Minibinder design against a catechol 2,3-dioxygenase-like enzyme

The target is an Actinomycetes enzyme of the catechol 2,3-dioxygenase-like lactoylglutathione lyase family, possibly a single domain of it. Its site is a patch of beta strands and neighboring loops, approached here by a 73-residue helical minibinder. All structures and outcomes below are computed, not measured.

Target sequence: MTATPTVQHIPGVGTVYLPVSDQDRSLAFYRDLLGFEVRTDTEFGEGFRWVEVAPAGAYTVIALVPPMGEEAPQPGGNAPFGFDTPNLEEAMAEFSSRGIKFEDLMGGEGPVPAMAYFRDPDGNRILLVEETTR

Starting binder: MKSERERRIDRAVRAAYRMVGELARKRGRAVDEDDESDAAAEKLRRRIETAREENNSFLLMALLRYLVHALFN

Co-folded model of the target and the binder:
């Protein structure tokens, strides 16, 4: 049987737009506490600023964007994404030492991976999930 | 009286229009001036206007991201 390479038309999630209320505070959290790189931090007059962060080498970037308009998504909800970690216990220990609090530790039995929530400075609730080898 | 969120969108829209103008000037200063640069700028302005009129914050954010990267990255 001949295998033909398949073009992956969507190689990944490109940009996640995360609502924040204070870009400096959020940048400090993602850069200094989570260890992400700053991919873009550009200002245009009158207080407009565009900020993107991501783990080193990651394809997906997270834009830290203040809500634009009355109908825009608001900070403080459940983030519609989660982060993976190769070792949840080690990650939690390190992040907790930096002041991040984890909630709802679950999983880690049978096929269900270990996972826990944390919140960024705006209360955005983010799931951190231990990678499986499967 | 405008809310803080409405003031943010107004600032973002003004920044987007300004970035379109700067991008058009930058591309128009290439070796040959190019009517495609002016046409592209007009299309971008129309898309910004559509995003504002329809309260489409994701379209606006995608346009802003594009403009930032085109000018600065």
């Amino acid at each position: 049987m001949t295998a033909t390479p398949t073009v992956q038309h969507i190689p990944g999630v490109g940009t996640v737009y995360l609502p924040v209320s204070d870009q400096d505070r959020s940048l400090a959290f993602y850069r200094d506490l989570l260890g992400f790189e700053v991919r873009t931090d550009t200002e245009f007059g009158e207080g407009f600023r565009w900020v993107e962060v991501a783990p080193a080498g990651a394809y997906t970037v997270i834009a830290l964007v203040p809500p634009m308009g009355e109908e825009a998504p608001q900070p403080g909800g459940n983030a519609p994404f989660g982060f993976d970690t190769p070792n949840l216990e080690e990650a939690m220990a390190e992040f907790s030492s930096r002041g991040i609090k984890f909630e709802d530790l679950m999983g880690g039995e049978g096929p269900v991976p270990a996972m826990a929530y944390f919140r960024d400075p705006d209360g955005n609730r983010i799931l951190l999930v231990e990678e499986t080898t499967r | 009286m405008k809310s803080e969120r409405e003031r943010r969108i107004d600032r973002a829209v003004r920044a987007a229009y300004r970035m379109v103008g700067e991008l058009a000037r930058k591309r128009g200063r290439a070796v040959d001036e190019d009517d495609e640069s002016d046409a592209a700028a007009e299309k971008l302005r129309r898309r910004i206007e559509t995003a504002r009129e329809e309260n489409n914050s994701f379209l606006l954010m995608a346009l802003l991201r594009y403009l930032v990267h085109a000018l600065f990255n």

The target's strands present Y17, F44, F48, W50 and V65 alongside polar T15, T40, T42 and E52. One target loop carries E46, and another runs from P66 to Q74, including M68. Binder helix 1 lies along these loops, while helix 3 crosses the strands. Each round mutates the running best, and mutated positions always belong to the binder.

Round 1. The prediction flags R5->Q as probably tighter than the running best, here the starting design. Early in helix 1, the arginine lies against target P67, G69 and Q74, hydrogen bonding to the last two. Glutamine keeps the Q74 bond and hydrogen bonds to the backbone of target G69 and E70. A shorter, neutral amide may suit this exposed backbone better. The mutation is carried forward.

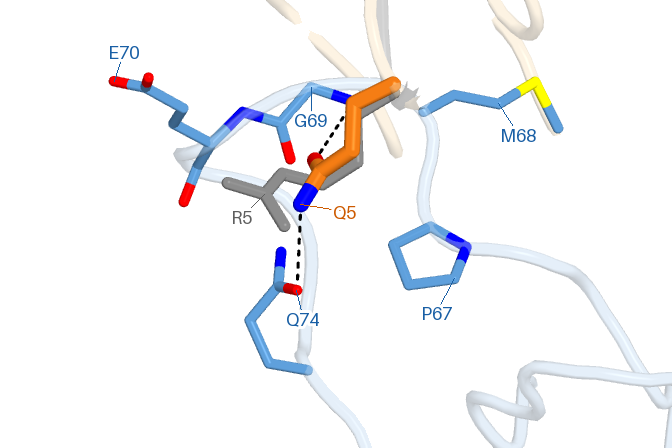
R5->Q near target P67, M68, G69, E70 and Q74, with the old side chain gray, the new one orange and target residues blue. Dashes in these pictures mark polar contacts in a single prediction; the text counts only contacts that most of the models share.

Round 2. The A15->Q variant is predicted to bind about as strongly as the running best. The helix 1 alanine touches target F48, whereas glutamine reaches target F44, G45 and E46 and bonds to the F44 backbone. Binder R14 loses its salt bridge to target E46, which may cancel the gain. Alanine stays.

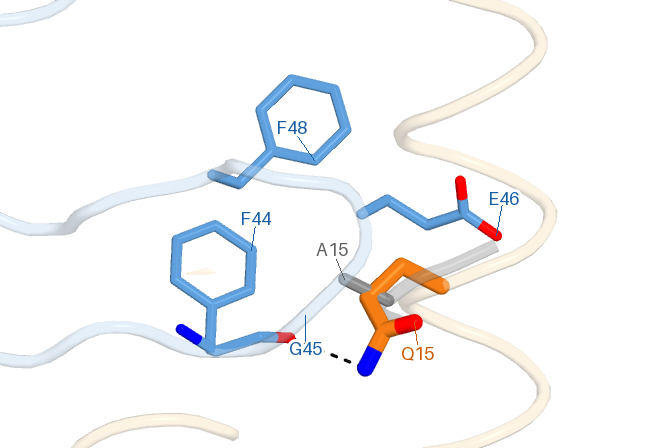
A15->Q beside target F44, G45, E46 and F48.

Round 3. Taken on its own, A15->G is predicted to disfavor binding. Removing the methyl group gives up the contact with target F48 and leaves only a graze of F44. Glycine also tends to destabilize helices, so both packing and shape may suffer. It is discarded.

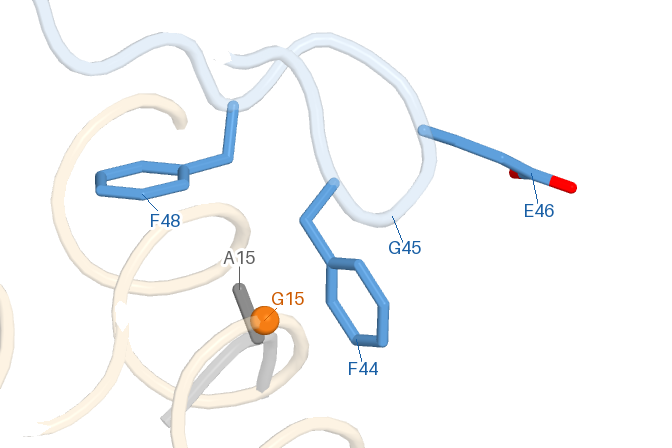
A15->G beside target F44, G45, E46 and F48.

Round 4. With Q5->S, predicted engagement of the target is about unchanged. Serine still bonds to the backbone of target G69, but drops the bonds to E70 and Q74. These seem dispensable when a small polar residue holds the loop. Glutamine remains.

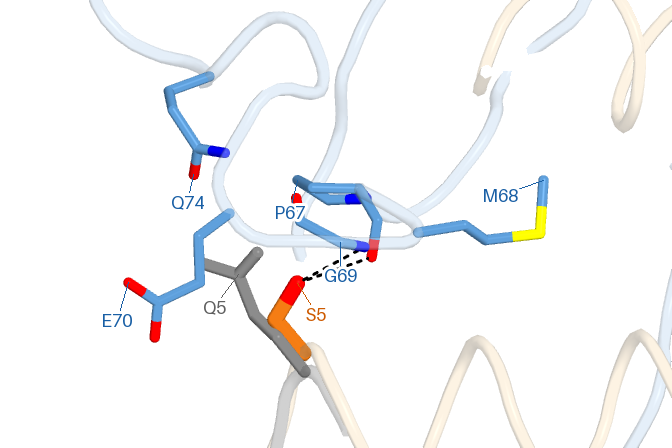
Q5->S near target P67, M68, G69, E70 and Q74.

Round 5. The prediction flags the set R8->M, I9->Y, R65->Q and F72->G as probably indistinguishable from the running best. In helix 1, methionine trades a bond to the target P67 backbone for contact with M68, and tyrosine covers target M68 and G69 as isoleucine does. In helix 3, glutamine replaces a salt bridge to target E52 with hydrogen bonds to E52 and Y17, while glycine abandons target T42 and F44. Gains and losses could be masking each other, and none of the mutations is kept.

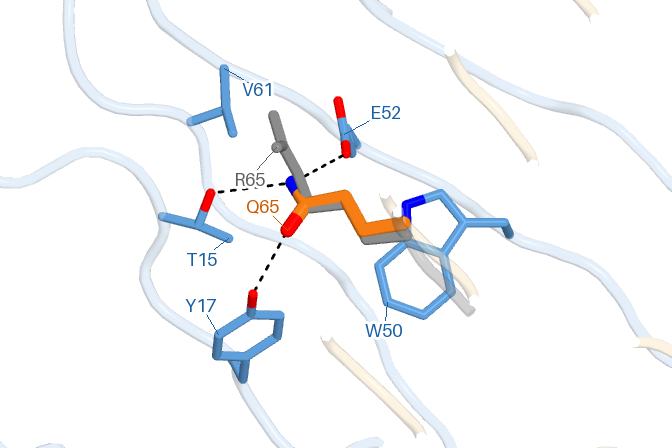
R65->Q among target T15, Y17, W50, E52 and V61.

Round 6. The I9->M variant is predicted to bind more strongly. Both side chains rest against target M68 and G69, so the direct contacts do not explain the gain. Flexible, unbranched methionine may let helix 1 settle better on this loop: binder Q5 rearranges its contacts, and binder E6 gains a bond to the target E70 backbone. This becomes the running best.

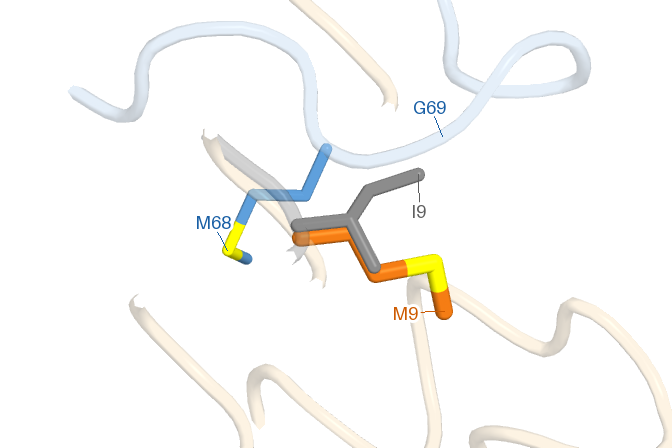
I9->M against target M68 and G69.

Round 7. By itself, R65->E appears binding-neutral in the prediction. The helix 3 arginine forms a salt bridge with target E52, and glutamate instead puts like charges close together. However, it keeps the hydrogen bond to target T15 and the contact with W50, and adds a bond to Y17. Those hydroxyl partners may compensate for the lost charge pair. Arginine stays for this round.

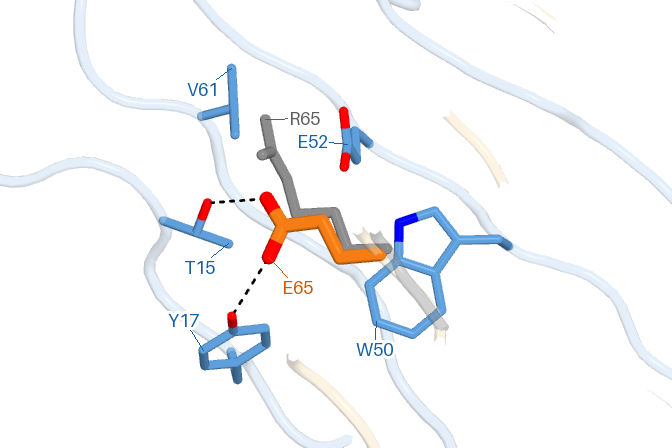
R65->E among target T15, Y17, W50, E52 and V61.

Round 8. With Q5->R, R18->S, M61->R and H69->F, predicted engagement falls sharply. The variant cannot be placed reliably on the target, so its contacts are unknown. In the running best, binder Q5 holds the target's G69 loop, binder R18 pairs with target E46, binder M61 nestles among target Y17, W50, V65 and M68, and binder H69 bonds to target E52. Burying a charge at position 61 is a plausible cause, but is not tested alone. The set is dropped.

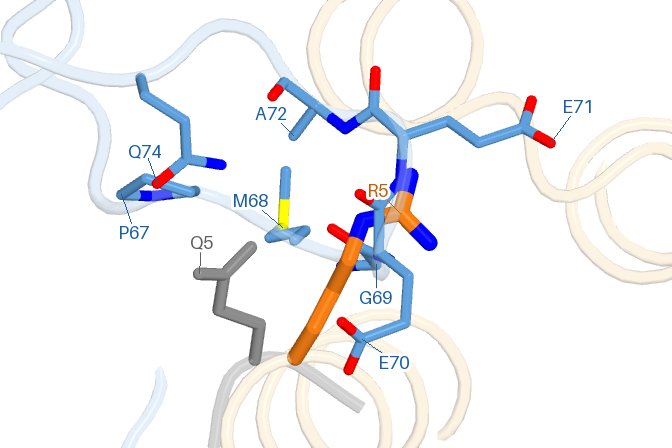
Q5->R near target P67 through A72 and Q74, with the variant laid onto the earlier design's pose.

Round 9. The prediction flags the set R18->S, N55->G, M61->R and F72->L as probably far looser than the running best. Serine lets go of target F44 and E46, and leucine only skims T40 and T42 where phenylalanine meets T42 and F44. Loop position 55 hardly reaches target E71 either way. Arginine 61 stays among target Y17, V65 and M68 but loses W50, and its charge likely suits these greasy surroundings poorly. Nothing is retained.

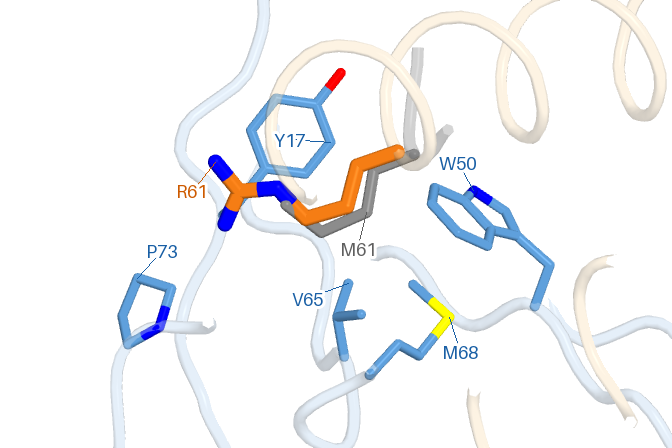
M61->R among target Y17, W50, V65, M68 and P73.

Round 10. The F58->M variant is expected to bind about as strongly. In helix 3, phenylalanine touches target Y17 and P73, while methionine keeps only Y17. A nonpolar contact with the tyrosine seems sufficient, without an aromatic ring. Phenylalanine stays.

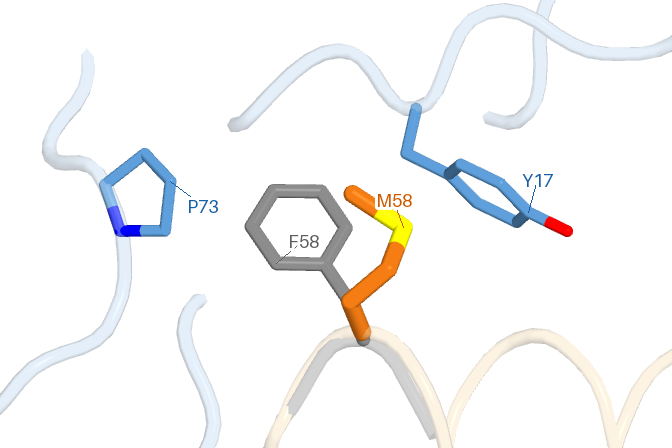
F58->M beside target Y17 and P73.

Round 11. Taken together, M9->L, N55->G, M61->R and F72->M are predicted to disfavor binding. Leucine preserves the contacts with target M68 and G69, position 55 remains marginal, and methionine 72 touches target T40 instead of T42 and F44. Arginine 61 again loses target W50. Its recurrence in weaker predicted binders makes it the main suspect, though other mutations always accompany it. The set is discarded.

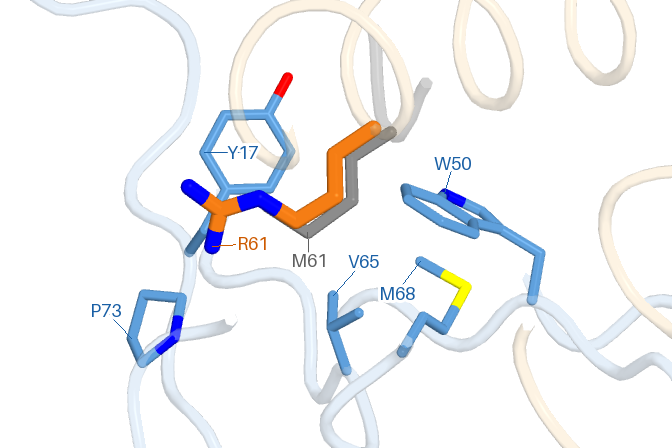
M61->R among target Y17, W50, V65, M68 and P73.

Round 12. With R8->W, R11->K, N55->Y and S57->F, predicted engagement drops steeply. Tryptophan keeps target P66 but loses M68 and the P67 backbone bond, lysine slips away from target E46, and tyrosine only brushes target E70 and E71. Phenylalanine, replacing a serine with little contact, presses into target V65, M68, A72 and P73. Since binder E6 also loses its hold on target E70, the added bulk may be pushing helix 1 off the loop. The running best stands.

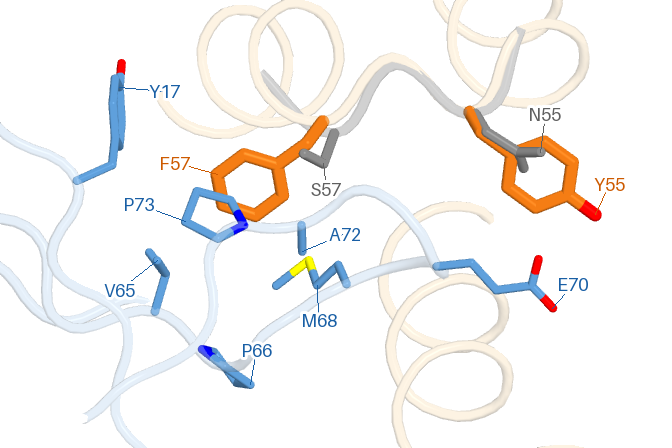
S57->F and N55->Y near target Y17, V65, P66, M68, E70, A72 and P73.

Round 13. The prediction flags R8->K as probably looser than the running best. Lysine keeps the charge and the contact with target P66, but loses arginine's contact with M68 and its bond to the P67 backbone. This suggests that the position depends on how well it covers the loop, and that positive charge alone is not enough. Lysine is not adopted.

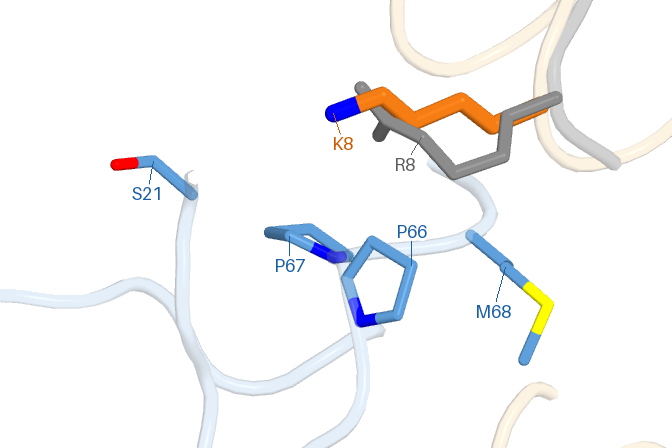
R8->K near target S21, P66, P67 and M68.

Round 14. The L71->I variant is predicted to bind about as strongly. Neither side chain makes a lasting target contact from this spot late in helix 3, so a conservative swap likely has little to affect. Leucine stays.

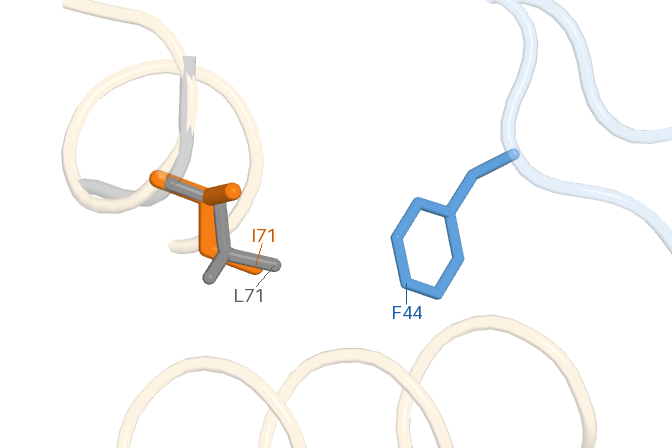
L71->I with target F44.

Round 15. On its own, E6->Q appears binding-neutral in the prediction. The helix 1 glutamate bonds to the backbone of target E70 while sitting near its negative side chain. Glutamine removes both the repulsion and the bond, only grazing target G69 and E70, and the effects may cancel. Glutamate remains.

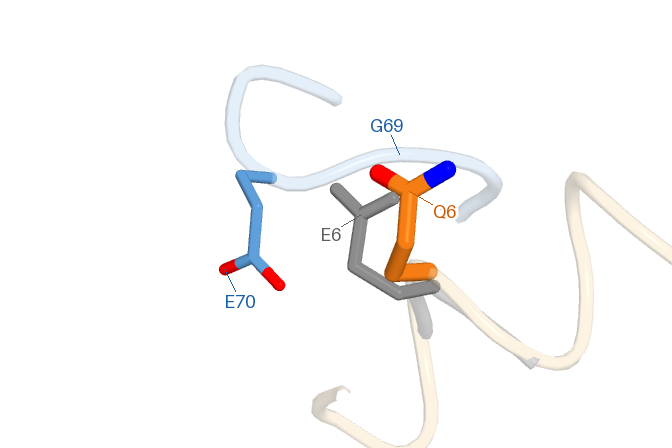
E6->Q beside target G69 and E70.

Round 16. With R8->Y, A15->Q, R65->E and F72->L, predicted engagement intensifies. Tyrosine gives up the bond to target P67 but spans F48, P66 and M68, and binder A12 gains contact with target F48 and M68. Glutamine bonds to the target G45 backbone while touching F48. Glutamate again exchanges the target E52 salt bridge for a bond to Y17, and leucine largely withdraws from target T42 and F44. A15->Q and R65->E each look neutral alone, so the tyrosine is an appealing explanation, but no variant isolates it. All four are carried forward.

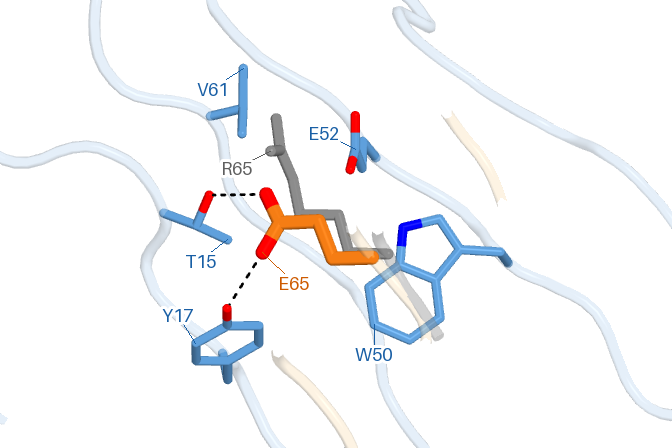
R65->E among target T15, Y17, W50, E52 and V61.

Round 17. The prediction flags the set Q15->A, V31->A, V68->G and L72->M as probably looser than the running best. Alanine 15 keeps target F48 but loses the G45 bond, loop position 31 stays off the interface, and methionine picks up target T40. Glycine 68 removes the valine's contact with target W50 and nearly all of that with F44. A gap over these rings and a more flexible helix 3 could both contribute. None is kept.

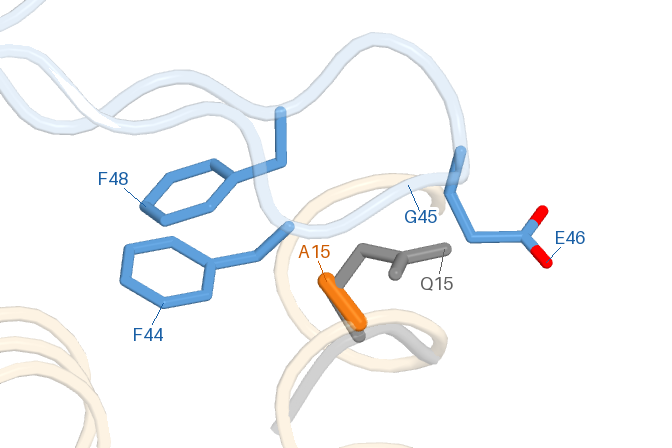
Q15->A beside target F44, G45, E46 and F48.

Round 18. The variant with Y8->V, R11->Y, A12->I and M19->Y is expected to bind far less strongly, and no dependable arrangement of the complex emerges. In the running best, binder Y8, A12 and M19 surround target F48, while binder R11 bonds to the target E46 backbone. Shrinking position 8 while enlarging 12 and 19 may wreck that fit, although the cause cannot be assigned. The set is dropped.

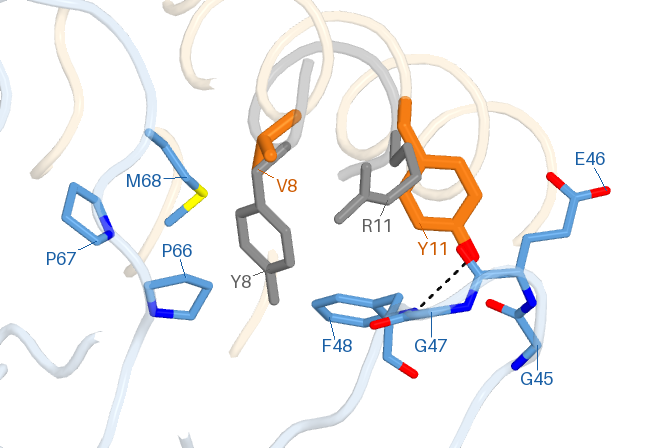
R11->Y and Y8->V near target G45 through F48 and P66 through M68.

Round 19. Taken on its own, V68->Y is predicted to disfavor binding strongly. Valine sits against target F44 and W50, whereas tyrosine leaves W50, extends to T40 and hydrogen bonds to T42. Meanwhile, binder Q15 loses target G45 and binder M19 loses target F48. The large ring appears to disturb helix 1, at a cost its new bond cannot repay. Valine stays.

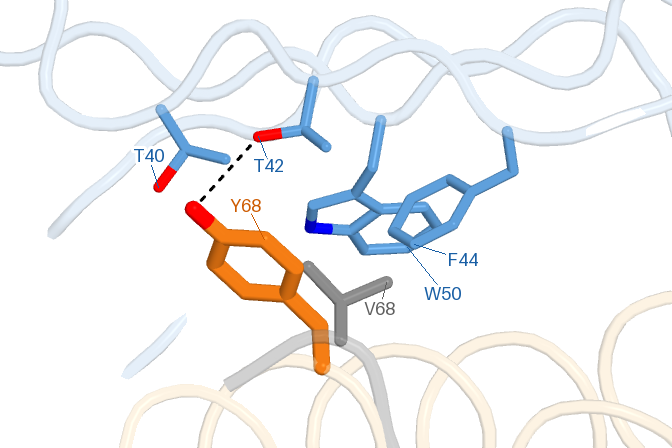
V68->Y among target T40, T42, F44 and W50.

The overall best is the round 16 design, carrying R5->Q, R8->Y, I9->M, A15->Q, R65->E and F72->L. It is predicted to bind far better than the starting design, with a confidently modelled interface.

Final binder: MKSEQERYMDRAVRQAYRMVGELARKRGRAVDEDDESDAAAEKLRRRIETAREENNSFLLMALLEYLVHALLN

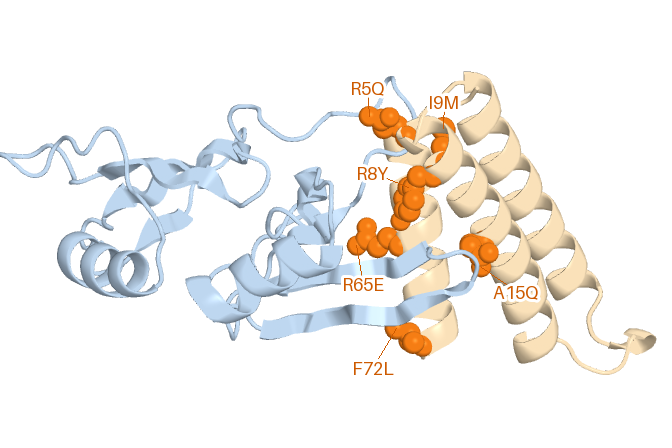
The whole final complex, with the target pale blue, the binder pale orange and side chains that differ from the start as orange spheres.

The predictions favor a closely fitted nonpolar center over target Y17, F44, F48, W50, V65 and M68. On binder helix 3, that means methionine at 61, compact valine at 68 and a hydrophobic residue at 58, with L64 an untested part of the same core. On helix 1, they favor methionine at 9 and a side chain at 8 that covers target P66 and M68, as tyrosine does. Binder A12 and M19 complete the contact with target F48, and position 15 accepts alanine or glutamine.

At the rim, the predictions favor neutral polar glutamine or serine at binder position 5, facing the target's loop backbone. Binder position 65 accepts either charge while hydrogen bonding to target T15, and binder position 72 does not seem to need a ring. The clearest things to avoid in the binder are tyrosine at 68, glycine at 15 and lysine at 8. Evidence from combined mutations also warns against arginine at 61, glycine at 68 and added bulk at 12 or 57.